# Editing a nanobody against the flagellar protein FlaF

The nanobody covers a helical surface of FlaF, a flagellar protein from Methylobacterium. Part of this surface is lined with small side chains, mostly alanine, threonine and serine, and part carries larger hydrophobic groups with an arginine among them. The structures and the effects on binding described here all come from computer prediction, and none has been measured at the bench.

Target sequence: MSYGASAYAKVSQTALSPREAEAAVLIKAASRLQAVQADWENQKGGLPEALNFNQKVWTIIAGAATAPESPLPEPIKTSIAQLSVFVFRRMIDTLIEPSAEKLSALISINHNIAAGLRT

Starting nanobody: EVQLQASGGGFVQPGGSLRLSCAASGATSNTYAPGWFRQAPGKEREFVSAIVYDGGVKHYYADSVKGRFTISRDNSKNTVYLQMNSLRAEDTATYYCAWFVRLNPYVMQLYWGQGTQVTVSS

The two are predicted to dock like this:
């Protein structure tokens, strides 16, 4: 459902709906992780900040999606709930024992959830 | 809400020892992982040590500090400690405590303390 027409019309030219905004920030977080993964030897110093950004995104997204009043479709709520435990555990594990390979699942999950939010 | 107070930093000669403390206040009943990170001038923040509560209790250390640093926790005081022995110049950094807390079955929140400076120099 779109937001109010008068103010929303101007904002929607430069702003996103809540689902589009959530999808965009998940993609941004994935892109930052991907940049670290793609050039691990030169970019791994940025890993803590990239993981911290993804953690902040997931705290917000999972918190909103698991709230009783969430308007999201049940399939995407179920996916977010099922994956959130893995996502937080993987991020903490990767902070503790870093490797580029551990980022693949996080990147893929973010892309998949973002796609689900858009449908 | 969780607030973290880190202390115990200081100036020490190589080979010396320091003990850092991180006292947590607020809602820490569902602590998942308290730990320590550090950041040296001109470098990115890096992991030092953590205790992880996930089906059991595991202690983790960065390779660079294994055998020299020991993490411990006093649950009655909600305080985590980092005993740092055999300190080297490369251990010079601002040390930050970090506390992962479960907010509910699906969501965790990471809290950061303010740093405490450790300087190792002759």
């Amino acid at each position: 459902m779109s937001y109010g027409a008068s103010a929303y019309a101007k904002v929607s030219q430069t702003a996103l709906s809540p689902r589009e905004a959530e999808a965009a920030v998940l993609i941004k977080a994935a892109s930052r992780l991907q940049a670290v993964q793609a050039d691990w030897e030169n970019q791994k110093g940025g890993l803590p900040e990239a993981l911290n950004f993804n953690q902040k995104v997931w705290t917000i997204i999972a918190g909103a999606a698991t709230a009783p009043e969430s308007p999201l479709p049940e399939p995407i709520k179920t996916s977010i709930a099922q994956l959130s435990v893995f996502v937080f555990r993987r991020m903490i594990d990767t902070l503790i024992e870093p490797s580029a390979e551990k980022l693949s699942a996080l990147i893929s999950i973010n892309h998949n959830i973002a796609a689900g939010l858009r449908t | 809400e969780v607030q973290l107070q880190a202390s115990g930093g200081g100036f020490v000669q190589p080979g010396g020892s320091l003990r850092l403390s991180c006292a947590a206040s607020g809602a820490t009943s569902n602590t998942y992982a308290p730990g320590w990170f550090r950041q040296a001038p001109g470098k990115e923040r890096e992991f030092v040590s953590a205790i992880v509560y996930d089906g059991g209790v595991k202690h983790y250390y960065a390779d660079s500090v294994k055998g020299r640093f020991t993490i411990s926790r006093d649950n009655s005081k909600n305080t985590v400690y980092l005993q740092m022995n055999s300190l080297r110049a490369e251990d010079t950094a601002t040390y930050y405590c970090a506390w992962f807390v479960r907010l509910n079955p699906y969501v965790m929140q990471l809290y950061w303390g303010q740093g405490t400076q450790v300087t190792v120099s002759s």

Residues are numbered sequentially along each chain, without an antibody numbering scheme. In the starting model, the binder's CDR3 lies across the target's Q55, T59, A62, T66, A81, S84, F88 and I92. CDR1 also reaches I92, and CDR2 forms a salt bridge with target R89. From the framework, F37 meets target L95, F47 and Y60 meet target I96, and E44 rests against target G45. Every edit is in the binder, and each candidate is compared with the baseline, the best design up to that point.

1. The first candidate is D54N/N104A. In CDR2, D54 forms the salt bridge with target R89, while N104 in CDR3 only grazes target T66. The pair ranks far lower than the starting design and is dropped. The nanobody can no longer be placed reliably, so there are no new contacts to read. Losing the charge that pairs with the arginine is a plausible cause, but the two edits cannot be separated.

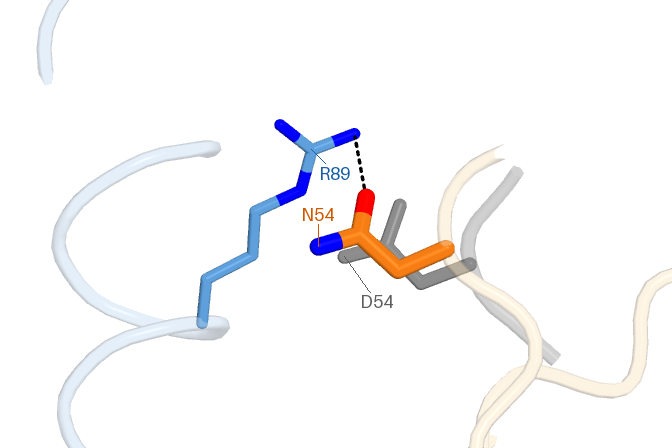
The D54N edit beside target R89, with the old side chain in gray, the new one in orange and the target in blue. Here and below, any dashes link polar atoms that lie close in one sampled model; a bond that most other predictions lack is treated as absent in the text.

2. A50Y/N104L changes two residues with marginal contacts, A50 of CDR2 with target I96 and N104 with target T66. This is a much poorer predicted binder, and the baseline stays. Again the model settles on no trustworthy arrangement. A tyrosine may be too large for the space near I96, although the leucine could also be responsible.

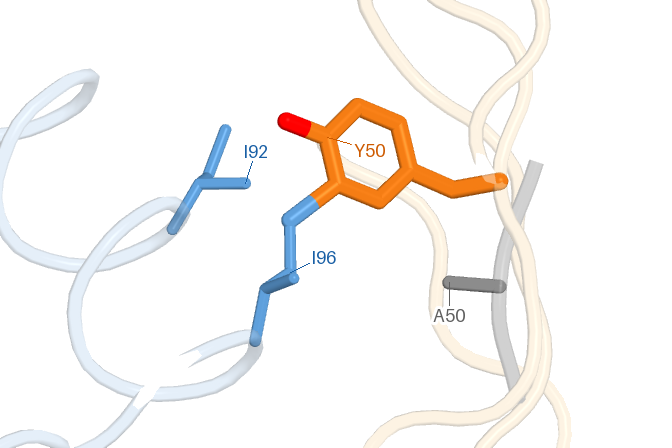
The A50Y edit with target I92 and I96.

3. V107P replaces a CDR3 valine that sits against target T59 and A62. The edit is computed to be strongly unfavorable and is not kept. The binding geometry becomes uncertain. Proline restricts the backbone and removes its amide hydrogen, so it may distort a stretch in which both neighbors, binder Y106 and M108, make backbone hydrogen bonds to FlaF.

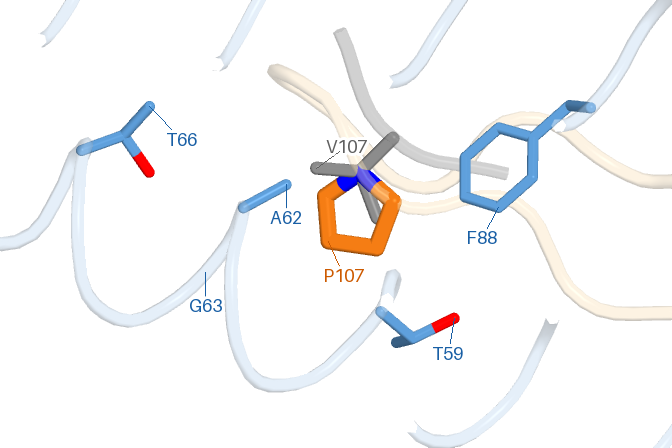
The V107P edit with target T59, A62, G63, T66 and F88.

4. F100D puts a small acid in place of a CDR3 ring that contacts target Q55 and I92. The candidate ranks about level with the baseline, which remains in place. The aspartate lies against target F88, and binder Y32 gains contacts with target R89 and D93, including a hydrogen bond to the latter. Meanwhile, binder D54 loses its salt bridge and binder M108 its hydrogen bond to target T59. The gains and losses may roughly cancel.

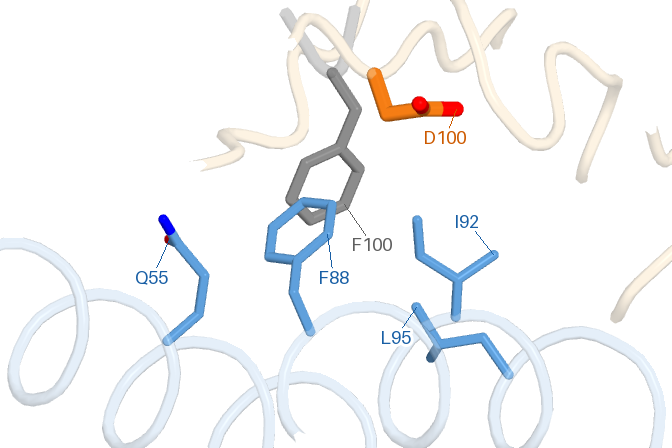
The F100D edit with target Q55, F88, I92 and L95.

5. N104D adds a negative charge, with little change of shape, to the residue that brushes target T66. The candidate is predicted to bind more weakly and is set aside. The aspartate has no consistent partner on FlaF. So faint a lost contact explains little, though a charge near the interface may carry a desolvation cost that nothing repays.

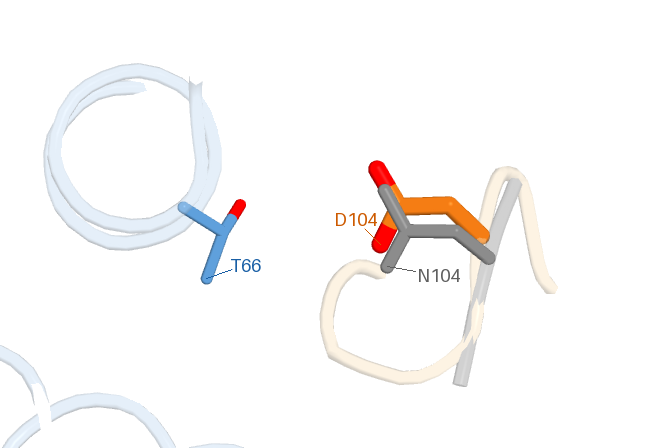
The N104D edit with target T66.

6. D54E/Y106F lengthens the acid paired with target R89 and removes the hydroxyl from a CDR3 tyrosine. That tyrosine lies against target T66 and A81 and makes a backbone hydrogen bond to target S84. Together the edits rank far lower, and neither is kept. E54 still forms the salt bridge and also leans on R89, while F106 retains A81 and S84 but loses T66. The longer acid may fit less comfortably, or the lost packing may matter; this candidate alone cannot say which.

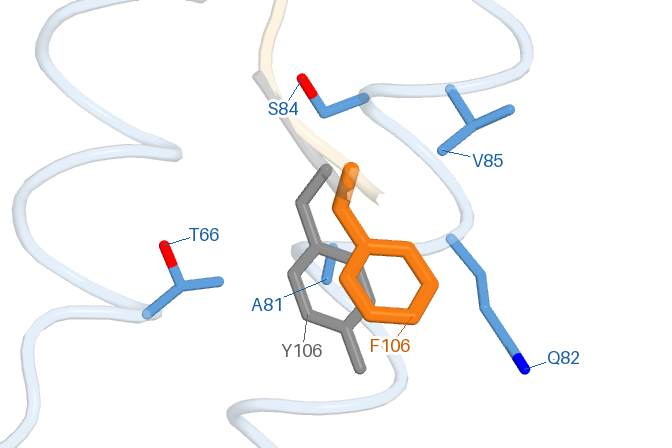
The Y106F edit with target T66, A81, Q82, S84 and V85.

7. G56K places a lysine at a CDR2 glycine that has no regular contact with FlaF. The result is a better predicted binder and becomes the baseline. The lysine finds no lasting partner either, but over in CDR3, binder L110 now meets target Q55. The benefit is probably indirect, perhaps through loop conformation or overall charge.

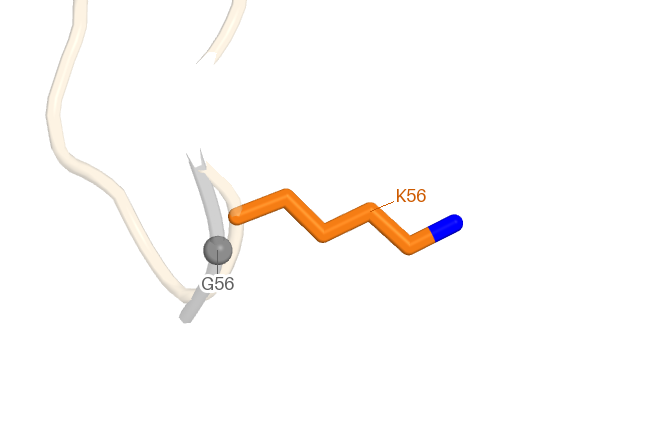
The G56K edit, with no target residue near enough to be drawn.

8. Y32F removes the hydroxyl from the CDR1 tyrosine that rests on target I92. It ranks lower than the G56K baseline, so the tyrosine stays. The phenylalanine still reaches I92, and the contacts therefore do not explain the loss. A hydroxyl may simply be better suited to a site close to the target's charged R89 and D93.

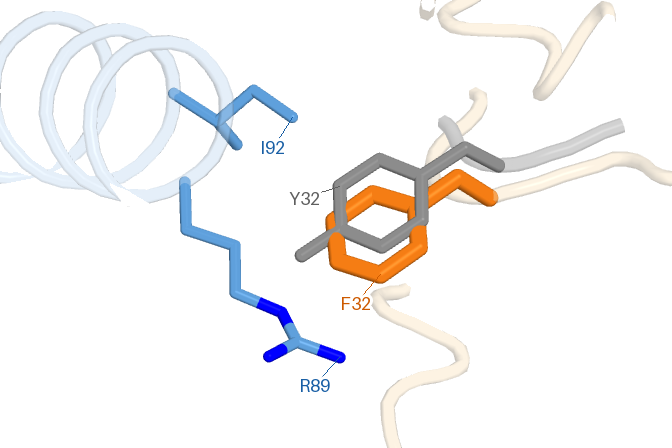
The Y32F edit with target R89 and I92.

9. L103T swaps a CDR3 leucine, which just skims target T59, for a smaller and more polar residue. The change is computed to be unfavorable and is discarded. The threonine makes no persistent contact, binder F100 loses a contact with target L95, and binder L110 comes away from target Q55. This suggests that the leucine helps hold the rest of the loop in position.

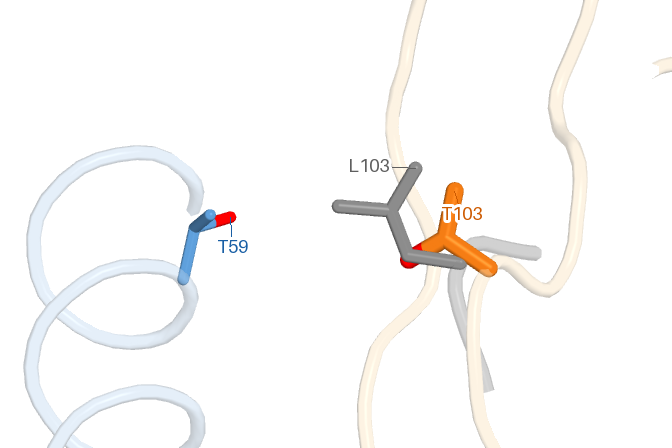
The L103T edit with target T59.

10. F100M/N104T alters two CDR3 positions. In the current baseline, F100 lies against target I92 and L95, and N104 still grazes target T66. This candidate ranks higher, and both edits are carried forward with G56K. M100 keeps the I92 contact, T104 has no stable partner, and binder A50 now settles against target I96. A flexible methionine may let the neighboring surfaces fit together better, but the credit belongs to the pair, since neither edit is tested alone.

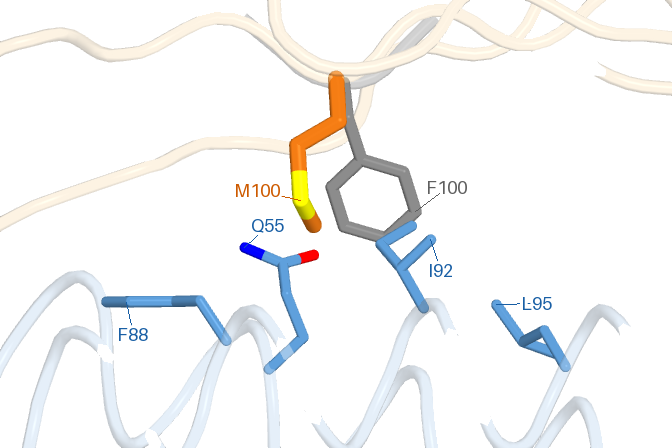
The F100M edit with target Q55, F88, I92 and L95.

11. M108L replaces a CDR3 methionine that lies on target F88 and makes a backbone hydrogen bond to target T59. The nanobody is predicted to bind far more weakly, so the methionine is retained. Leucine preserves both interactions, yet binder A50 loses its contact with target I96. The branched side chain may sit differently on the F88 ring and shift the binder enough to loosen packing elsewhere.

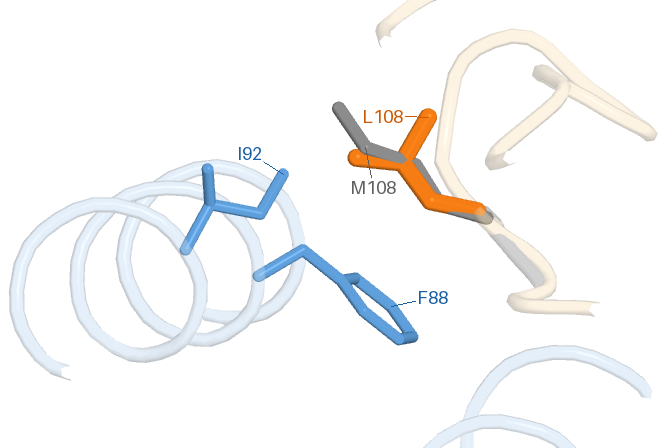
The M108L edit with target F88 and I92.

12. P34V changes a CDR1 proline that has no sustained contact with the target. The edit is computed to be favorable and joins the baseline. Valine does not engage FlaF either, and binder D54 gives up a packing contact with target R89 while keeping its salt bridge. These contacts do not account for the gain. One possibility is that valine, which suits beta structure, better supports the strand at the base of CDR1.

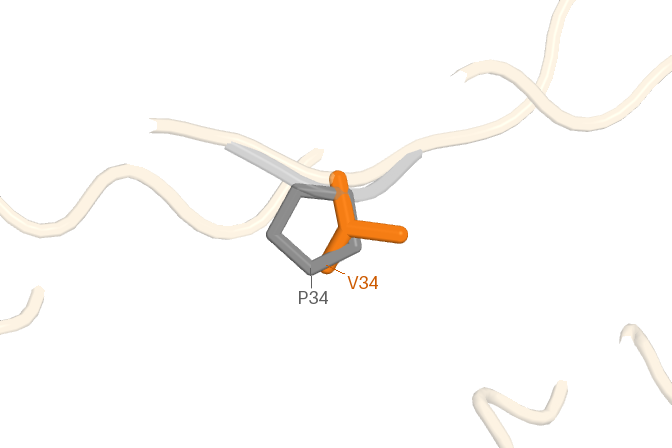
The P34V edit, with no target residue close enough to be shown.

13. Y106F now comes by itself, at the tyrosine that contacts target T66 and A81 and hydrogen bonds through the backbone to target S84. The ranking is essentially unchanged, and the baseline keeps its tyrosine. Phenylalanine preserves these interactions, and binder E44 is no longer close to the like charge of target E49. The hydroxyl appears dispensable. That points toward D54E as the trouble in candidate 6, although the baseline has changed in between.

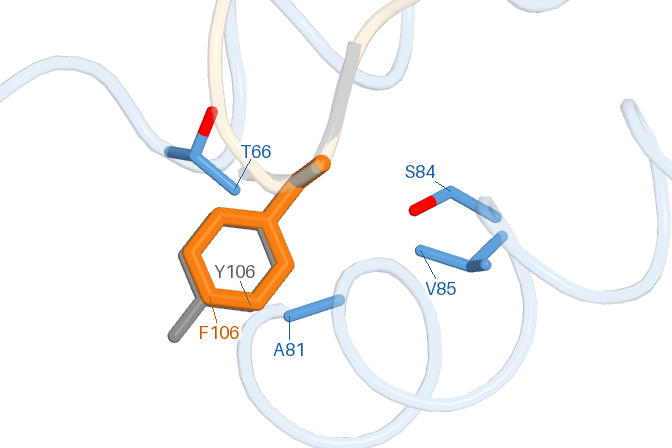
The Y106F edit with target T66, A81, S84 and V85.

14. M108Q puts an amide of similar length in place of the methionine that contacts target F88 and T59. It gives a much poorer predicted binder and is not adopted. Glutamine maintains the F88 packing and the backbone hydrogen bond, but binder A50 again parts from target I96. Similar reach is apparently not enough, and a polar tip is probably a worse match for the aromatic ring than methionine's thioether.

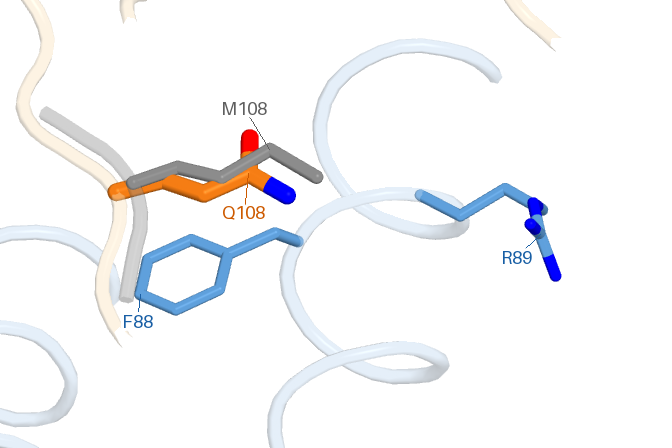
The M108Q edit with target F88 and R89.

15. Y32Q/P105A replaces the CDR1 tyrosine, which by now lies against both target R89 and I92, and a CDR3 proline in glancing contact with target V85. The candidate ranks far lower, leaving the baseline as it is. Q32 has no steady hold on FlaF, while A105 brushes V85 much as the proline does. The lost aromatic packing is the more visible explanation, though a more flexible CDR3 could contribute.

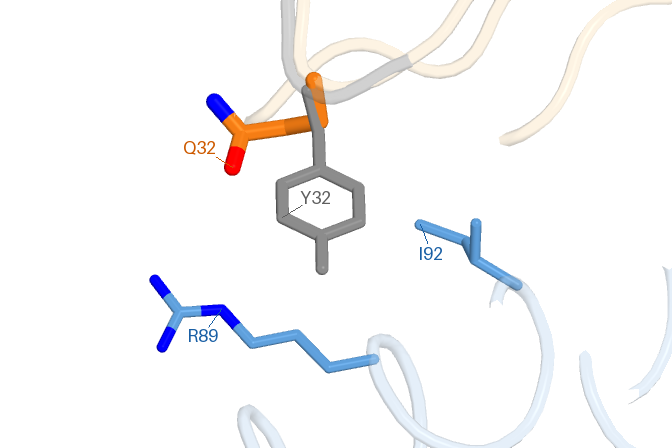
The Y32Q edit with target R89 and I92.

16. Y32E/L110N puts an acid at the tyrosine that contacts target R89 and I92, and an amide at the CDR3 leucine that meets target Q55. The combination is computed to be highly unfavorable and is dropped. No dependable model of the complex emerges, so nothing shows whether the glutamate could pair with R89. Both edits remove nonpolar surface from the interface, and either or both may cause the loss.

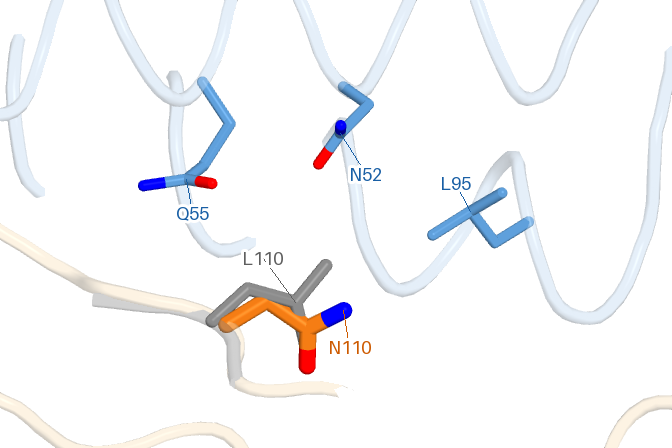
The L110N edit, laid onto the earlier design's pose, with target N52, Q55 and L95.

17. M108N substitutes a short amide for the methionine that rests on target F88 and makes the backbone hydrogen bond to target T59. Predicted binding is far weaker, and the edit is not kept. Asparagine retains both interactions and adds a backbone hydrogen bond to target Q55. Binder M100 also gains contact with F88, while binder L110 loses Q55. Taken with the leucine and glutamine results, this suggests that the site prefers methionine's combination of length, flexibility and nonpolar character, for which an extra hydrogen bond does not compensate.

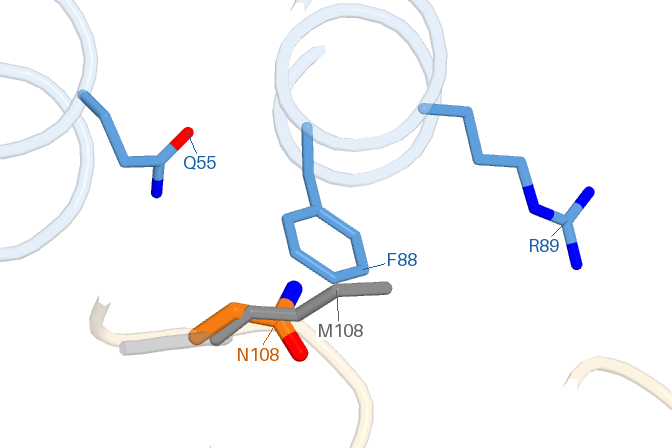
The M108N edit with target Q55, F88 and R89.

The best design overall is candidate 12, which carries P34V/G56K/F100M/N104T. It ranks far higher than the starting nanobody, and its interface is predicted with confidence.

Final nanobody: EVQLQASGGGFVQPGGSLRLSCAASGATSNTYAVGWFRQAPGKEREFVSAIVYDGKVKHYYADSVKGRFTISRDNSKNTVYLQMNSLRAEDTATYYCAWMVRLTPYVMQLYWGQGTQVTVSS

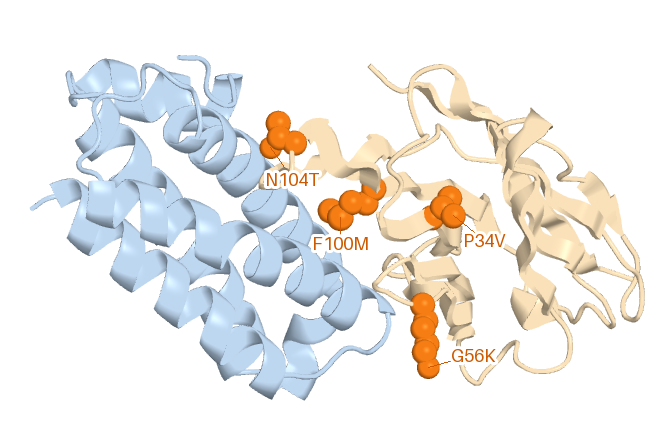
The whole final complex, with FlaF in pale blue, the nanobody in pale orange and the side chains that differ from the start as orange spheres.

On this face of FlaF, the predictions favor a largely hydrophobic CDR3 held by backbone hydrogen bonds to target T59 and S84. Binder position 106 does about equally well with tyrosine or phenylalanine over target T66 and A81, and valine at 107 suits target T59 and A62. Methionine at 108, against target F88, is strongly preferred to every replacement tried. Binder position 100 is more tolerant and ends as a methionine on target I92, while binder L110 covers target Q55.

Outside CDR3, the favored design keeps a tyrosine at 32 against target R89 and I92, and an aspartate at 54 to pair with R89. Binder F37 covers target L95, and binder F47, A50 and Y60 gather around target I96. The predictions also favor valine at 34 and lysine at 56, so positions without a direct contact are worth exploring.

The single edits to avoid are proline at 107 and leucine, glutamine or asparagine at 108, with smaller predicted penalties for Y32F, L103T and N104D. Changing the aspartate at 54, adding bulk at 50, removing the ring at 32 and making 110 polar also look risky, although each appears only alongside another edit.